The target is a DUF6968 domain-containing protein from Leptospira, possibly a single domain of a longer chain. Its site combines strands and loops bearing acidic residues with a partly hydrophobic helical face, and the binder is a nanobody (VHH). All structures and outcomes described here are computed rather than measured, and may not reflect real binding.

Target sequence: MIEKQFKLGTVIAERELFFQSKNKKQKIIVKIGKPKYLQKPDDCWYCPIQITGIGSQKIRAVYGVDSMQSLQLAIKMIIIDLSHFQKTQPGKLTWLGQERKVISKIFLVSNATL

Starting nanobody sequence: QVQLQESGGGLVQAGGSLRLSCAVSGIEVSDAFGYWYRQAPGKQRELVAIIRFGTSIKYADSAKGRFTISRDNTKNTVYLQMDNLKPEDTAVYYCNALYFDSRYWGQGTQVTVSS

The predicted pose of the binder on its target:
């Protein structure tokens, strides 16, 4: 697989968050692009993502065997990145005006057992 | 820190078999695509096999019917079983993992097939 510059393409989901530190409020925008098919040799899918307001702002591609898995893994990666940022930076991550300490609960409806 | 460590290479006679192992630390192979590449002296590196999630497997034409890629998620290890080896299979074999948006390489293991 060759390294590429990826495009976000059609945005299918978006979330606005804020990071509040001292007297500063920093907007964070999470965007998920429509999964795209990647032909041979890999024959797989990738889901473009972008997180702006922190880090590199670079568009990244999260790979899966089909469009559903690439989307699922993209959401998982966003949770990992935001959780890491929250743990390593002094401040509070907020959504809808409330501090959110457990990032996965922002992106998942419920962690009900099945 | 992600590390990929190949092992199982060596010298084998034509017609013989070898099993290569790629022990992975720092990421879960169950969440990654696994790859084997090889590079013979004076040649470009070429893909040998891909193992994706589940049983989604692809082989290069040169490997079909002779090589089998697999993984053991409990040992966090990717394997390449090589059967009916030929002198033209002589190369350094590299494992590689694509994890989320990142690709990681091992150091390679030498396979030498004598006639």
């Amino acid at each position: 697989m060759i390294e590429k510059q990826f495009k976000l393409g059609t945005v299918i989901a978006e979330r606005e968050l804020f990071f509040q530190s001292k007297n500063k409020k920093q907007k964070i925008i999470v965007k998920i692009g429509k999964p795209k098919y990647l032909q041979k040799p890999d024959d797989c899918w990738y889901c473009p993502i972008q997180i702006t307001g922190i880090g590199s702002q670079k568009i990244r591609a999260v790979y899966g065997v089909d469009s559903m898995q690439s989307l699922q893994l993209a959401i998982k990666m966003i949770i990992i990145d935001l959780s890491h940022f929250q743990k390593t930076q002094p401040g509070k991550l907020t959504w809808l005006g409330q501090e959110r300490k457990v990032i996965s609960k922002i992106f998942l409806v419920s962690n009900a057992t099945l | 820190q992600v590390q990929l460590q190949e092992s199982g290479g060596g010298l084998v006679q034509a017609g013989g078999s070898l099993r290569l192992s790629c022990a992975v630390s720092g990421i879960e192979v169950s969440d990654a695509f696994g790859y084997w590449y090889r590079q013979a002296p004076g040649k470009q590196r070429e893909l040998v096999a891909i193992i994706r999630f589940g049983t989604s497997i692809k082989y290069a034409d040169s490997a079909k019917g002779r090589f089998t890629i697999s993984r053991d998620n409990t040992k966090n290890t990717v394997y390449l079983q090589m059967d009916n080896l030929k002198p033209e299979d002589t190369a350094v074999y590299y494992c590689n993992a694509l994890y989320f948006d990142s690709r990681y390489w091992g150091q390679g293991t030498q396979v030498t097939v004598s006639s």

Numbering is sequential along each chain and follows no antibody scheme. Initially, binder Phe100 in CDR3 lies against target Val62, Leu73, Lys76 and Met77 and forms a backbone hydrogen bond with target Tyr63. Binder Phe33 in CDR1 covers target Cys44, Gly64 and Val65, while basic binder residues pair with target Asp42 and Asp43. Each variant is compared with the parent sequence, the best design up to that point.

In this model, F100Y/D101N appears to leave the binder worse at binding the target. The variant cannot be placed reliably, so its contacts are unknown. Removing the charge that pairs binder Asp101 with target Arg60 is a plausible cause, although the replacements are not tested separately.

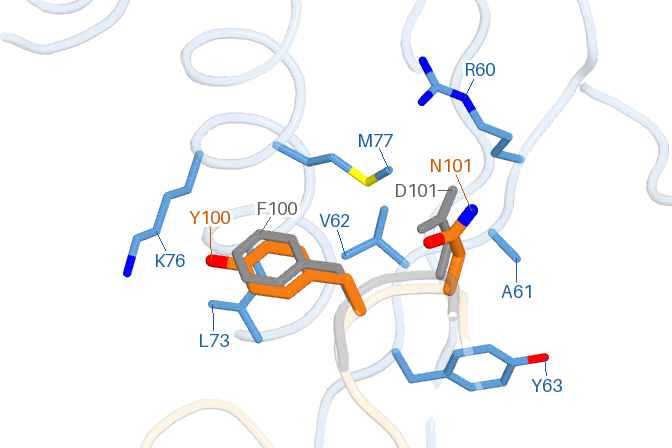
F100Y/D101N is shown with old side chains in gray, new ones in orange and target residues, including Arg60, Tyr63 and Met77, in blue. In every panel, a dashed line is a polar contact in that particular model; only those that persist from model to model count as bonds in the text.

The R52K/T55G variant is predicted to bind better. In CDR2, binder Lys52 retains the arginine's salt bridge to target Asp43 and its hydrogen bonds to the backbone of target Asp42 and Asp43, while position 55 makes no persistent contact before or after. Binder Ile50 gains contact with target Asp42, but binder Lys58 loses its salt bridge and binder Phe53 leaves target Val65. These shifts do not clearly explain the gain. Both replacements enter the parent sequence.

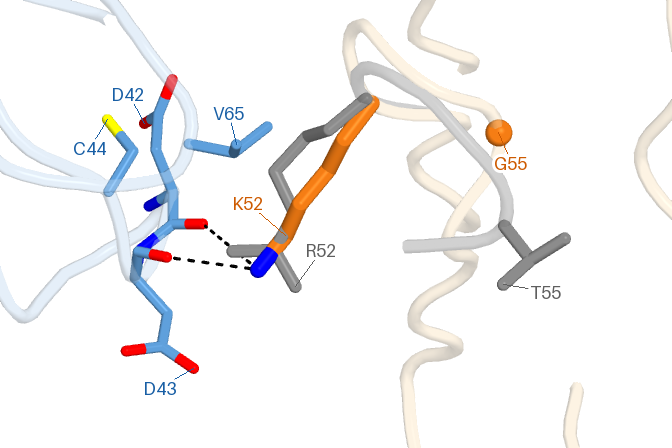
R52K/T55G is shown with target Asp42, Asp43, Cys44 and Val65.

The expected effect of F100M/D101Q on affinity is detrimental. Binder Met100 keeps the backbone hydrogen bond and touches target Met77, but loses the ring's contacts with target Val62, Leu73, Lys76 and Ile80. Binder Gln101 offers target Arg60 a hydrogen bond in place of a salt bridge. Poorer packing and the lost charge may both contribute.

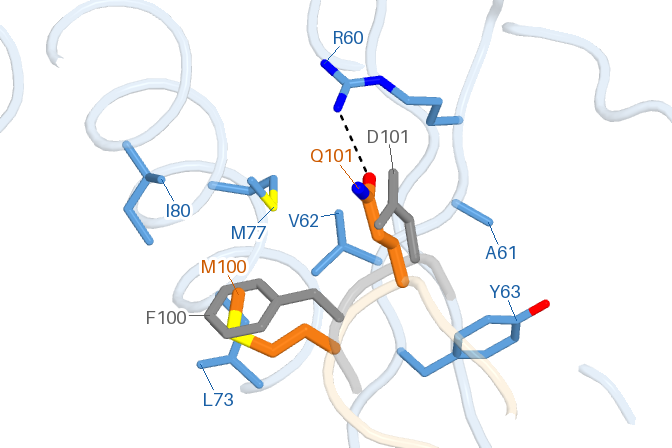
F100M/D101Q is shown with target Arg60, Val62, Leu73 and Met77.

Y35S/K52Q/L98F is predicted to weaken binding. The short binder Ser35 loses the tyrosine's hydrogen bond and packing with target Asp42, and binder Gln52 leaves the acidic pair for target Val65. Binder Phe98 reaches target Cys44 as well as Tyr63, which apparently does not offset the lost polar interactions.

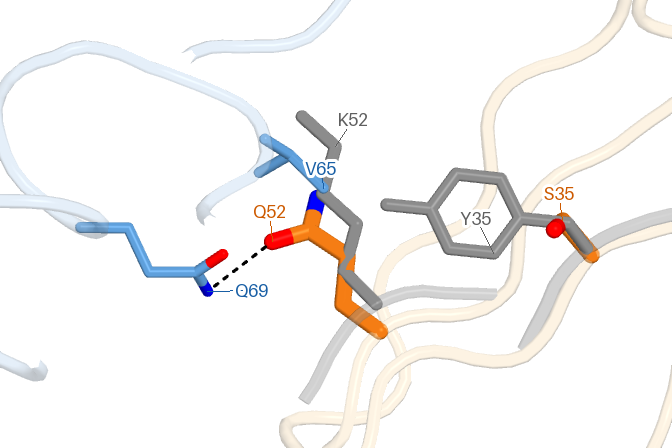
K52Q and Y35S are shown with target Val65 and Gln69, with the parent superimposed on the new pose.

In this model, I50M/R103D appears to make the nanobody a much poorer binder. No dependable binding geometry emerges. In the parent, binder Ile50 touches target Asp42 and binder Arg103 forms a salt bridge with it, so an aspartate at 103 may turn attraction into repulsion. The methionine could also contribute.

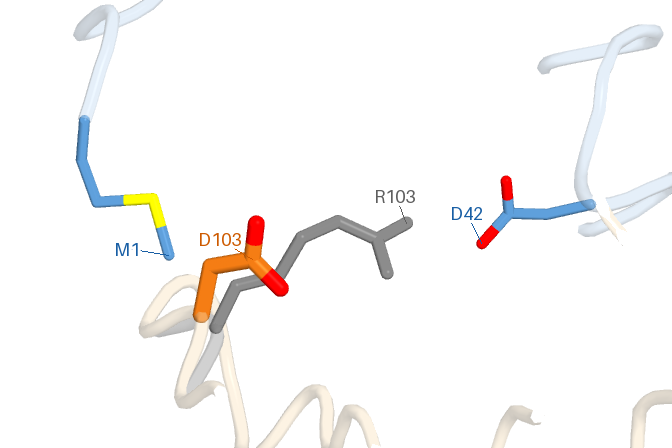
R103D is shown with target Met1 and Asp42, with the variant superimposed on the parent's pose.

The F53L/F100Y variant is expected to bind about as well as the parent sequence, which is retained. Binder Tyr100 preserves most of the ring's packing and adds a hydrogen bond to target Lys76, but loses target Ile80. Binder Leu53 keeps target Gln69 and loses target Leu73. These small gains and losses may cancel.

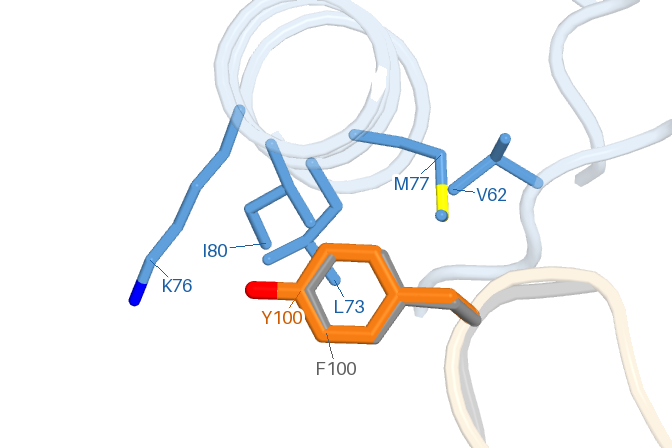
F100Y is shown with target Val62, Leu73, Lys76, Met77 and Ile80.

The predicted effect of F53L/G54E/K58Y on affinity is beneficial. Binder Leu53 rests on target Val65, whereas the phenylalanine met target Gln69 and Leu73, and binder Glu54 joins it from a position that previously made no lasting contact. Binder Tyr58 packs against target Pro41, replacing the lysine's hydrogen bond to that residue's backbone. Aromatic rings suit the surface of proline, which may account for part of the gain. All three replacements are carried forward.

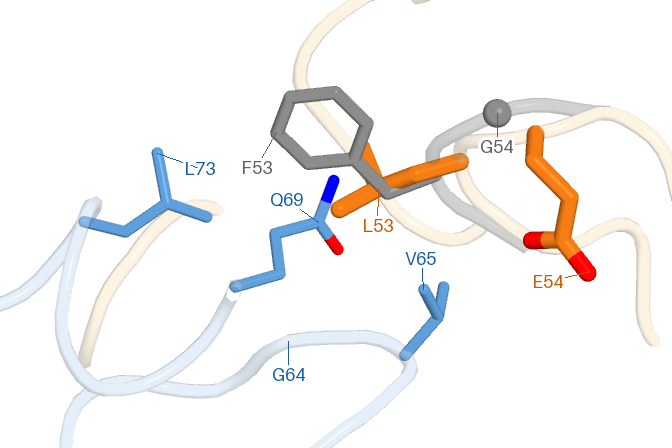
F53L and G54E are shown with target Gly64, Val65, Gln69 and Leu73.

Y35R/L53Y/L98Y greatly weakens modelled binding. Binder Arg35 exchanges the tyrosine's hydrogen bond to target Asp42 for bonds to the backbone of target Pro41 and Asp42. Binder Tyr98 adds contacts with target Asp42 and Cys44, and binder residue 53 moves from target Val65 to Gln69. Meanwhile, binder Leu47 and Ile50 lose target Pro41, suggesting that the new side chains disturb the surrounding fit.

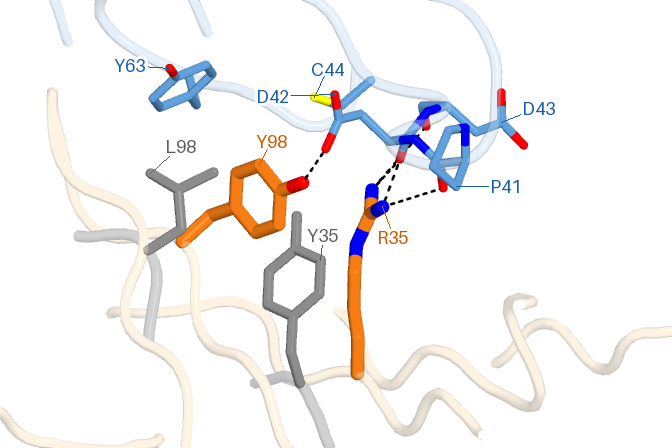
Y35R and L98Y are shown with target Pro41, Asp42, Cys44 and Tyr63.

In this model, Y58W/L98F appears to leave the binder far worse at binding the target. The complex is too uncertain for contacts to be assigned. Both replacements enlarge side chains already touching the target, at its Pro41 and Tyr63 respectively, so crowding is one possible cause.

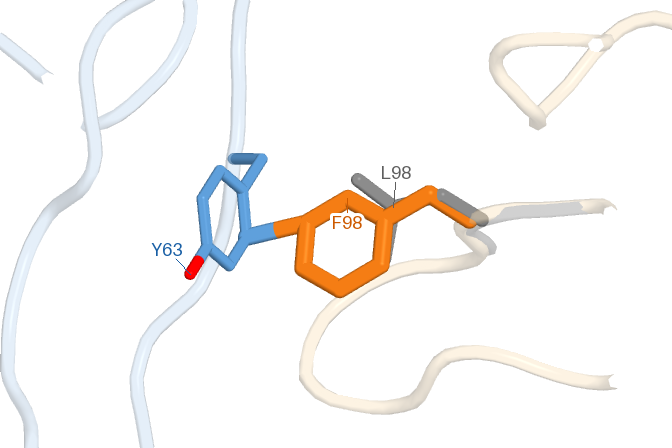
L98F is shown with target Tyr63.

The F33Y/D101N variant is predicted to bind much more weakly, and it has no well-defined placement. Binder Phe33 lies against target Cys44, Tyr63, Gly64 and Val65, where an added hydroxyl may be difficult to bury. Binder Asn101 also lacks the charge that complements target Arg60.

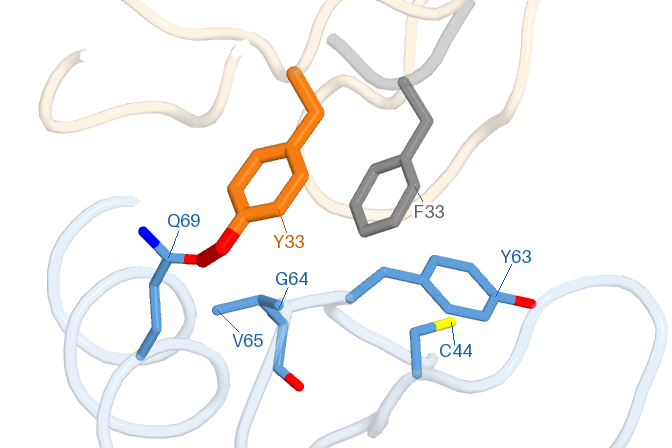
F33Y is shown with target Cys44, Tyr63, Gly64 and Val65.

The computed effect of F33Y/L53H on affinity is strongly detrimental. Again, no reliable complex is obtained. The recurrence of binder Tyr33 casts suspicion on its hydroxyl, although substituting a polar histidine for the binder leucine beside target Val65 may also be costly.

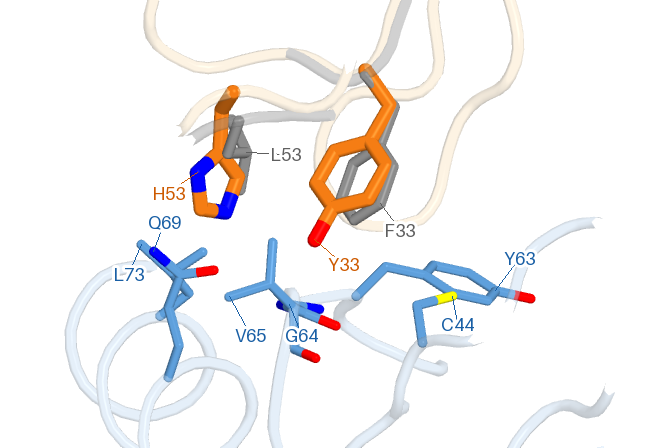
F33Y/L53H is superimposed on the parent's pose, with target Cys44, Gly64, Val65 and Gln69.

F33R/Y58S is expected to weaken binding severely. The new contacts cannot be determined, but the binder loses the rings that cover target Pro41 and the patch around target Gly64. Serine is probably too small for the former, and charged arginine poorly suited to the latter.

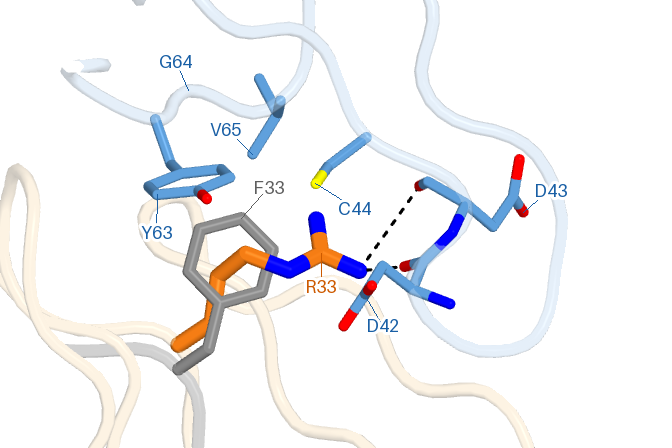
F33R is shown with target Asp42, Cys44, Gly64 and Val65.

In this model, E28T/F100Y appears to leave binding no better or worse, and neither replacement is kept. Binder residue 28 has no stable target contact in either form. Binder Tyr100 retains the phenylalanine's contacts, reaches target Ile80 and hydrogen-bonds to target Lys76. This position therefore seems to tolerate a hydroxyl without clear benefit.

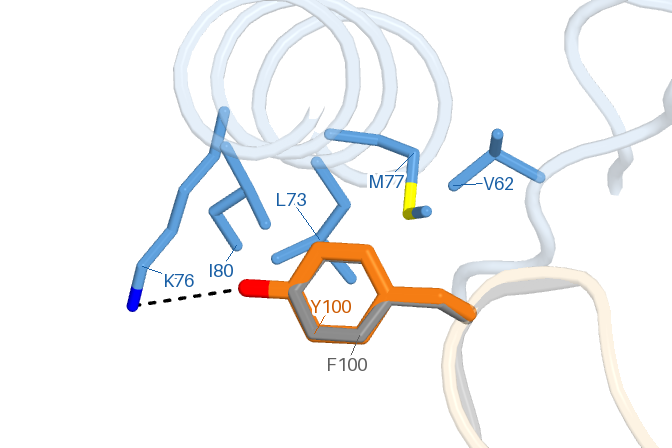
F100Y is shown beside target Val62, Leu73, Lys76, Met77 and Ile80.

The E28S/S56V variant is predicted to bind far better. Neither position contacts the target consistently, before or after. Nearby, binder Leu53 gains packing against target Gln69, and binder Glu54 leaves target Val65 to hydrogen-bond with the same glutamine, while binder Phe33 loses target Tyr63. An indirect adjustment of CDR2 is possible, but the contacts do not explain so large a gain. Both replacements join the parent sequence.

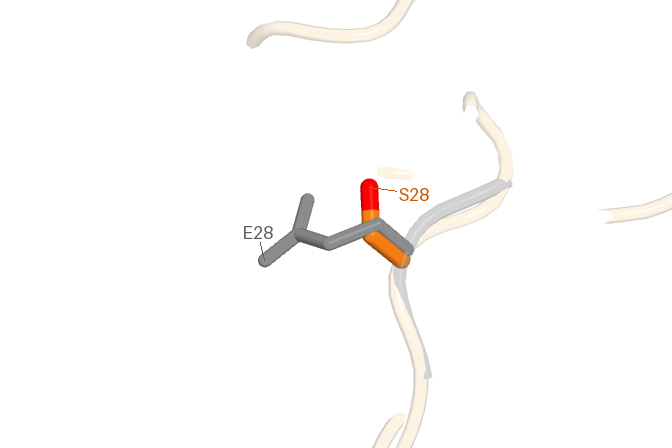
E28S is shown with no target residue close enough to be drawn.

The expected effect of V56R/Y58K on affinity is strongly detrimental. Binder Arg56 only grazes target Val65. Binder Lys58 hydrogen-bonds to the backbone of target Pro41 in place of the tyrosine's packing, and binder Leu47 also loses that proline. Uncovering the proline may underlie part of the decline.

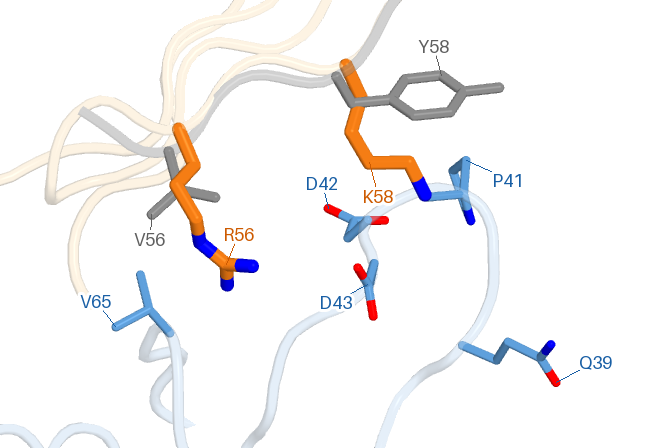
V56R/Y58K is shown with target Pro41, Asp42, Asp43 and Val65.

Y35N/L98F markedly weakens predicted binding. Binder Asn35 loses the tyrosine's hold on target Asp42, although binder Phe98 now touches that aspartate. Binder Tyr58 separates from target Pro41, and binder Phe100 from target Val62. A shorter residue at 35 combined with a bulkier one at 98 may shift the wider interface.

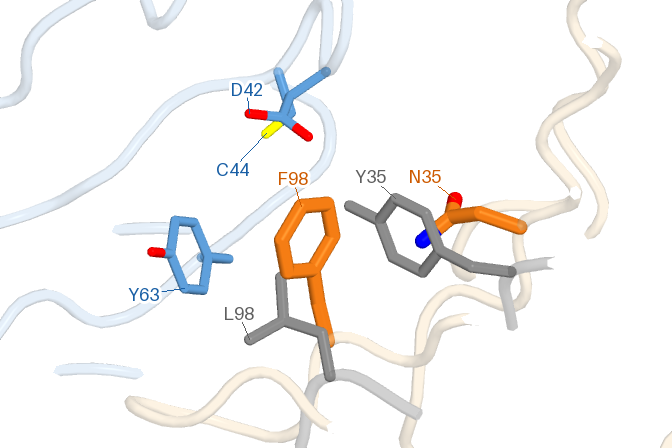
Y35N/L98F is shown with target Asp42, Cys44 and Tyr63.

In this model, F33L/R103K appears to leave the binder much worse at binding the target. Binder Leu33 no longer reaches target Cys44, while binder Lys103 preserves the salt bridge to target Asp42. Binder Tyr35 and Lys52 lose their hydrogen bonds to that aspartate, and binder Tyr58 loses target Pro41. Even conservative replacements thus seem able to loosen neighboring interactions.

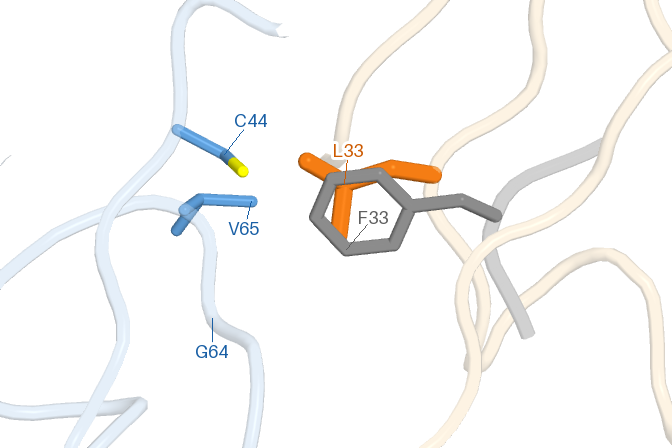
F33L is shown with target Cys44, Gly64 and Val65.

The best design overall carries E28S/R52K/F53L/G54E/T55G/S56V/K58Y. Its interface is modelled with confidence, and it is predicted to bind far better than the starting nanobody.

Final sequence: QVQLQESGGGLVQAGGSLRLSCAVSGISVSDAFGYWYRQAPGKQRELVAIIKLEGVIYYADSAKGRFTISRDNTKNTVYLQMDNLKPEDTAVYYCNALYFDSRYWGQGTQVTVSS

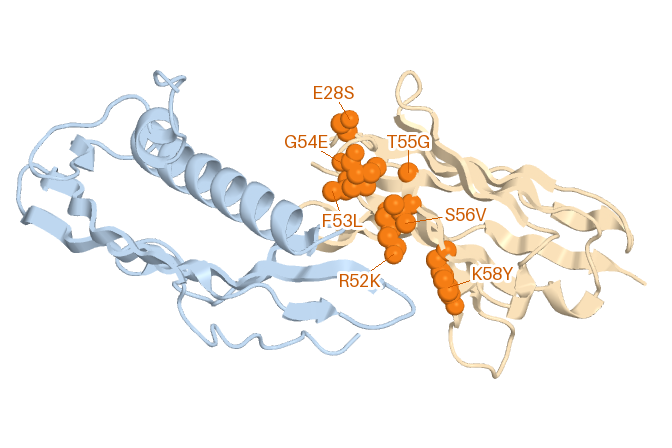
The final complex is shown with the target in pale blue, the binder in pale orange and side chains that differ from the start as orange spheres.

The predictions favor a binder with aromatic rings on three parts of this target: phenylalanine or tyrosine at 100 against the helical face, phenylalanine at 33 over target Cys44, Gly64 and Val65, and tyrosine at 58, supported by framework Leu47, against target Pro41. They also favor binder Tyr35, Lys52 and Arg103 around target Asp42 and Asp43, an aspartate at 101 opposite target Arg60, and leucine at 98 against target Tyr63. Binder Leu53 and Glu54 engage target Gln69, while any contribution from binder Ser28, Gly55 and Val56 appears indirect.

The predictions disfavor variants that replace binder Phe33, Tyr35 or Tyr58, enlarge residue 98, remove the ring at 100, neutralize 101 or reverse the charge at 103. Because every variant combines replacements, each of these preferences remains an inference.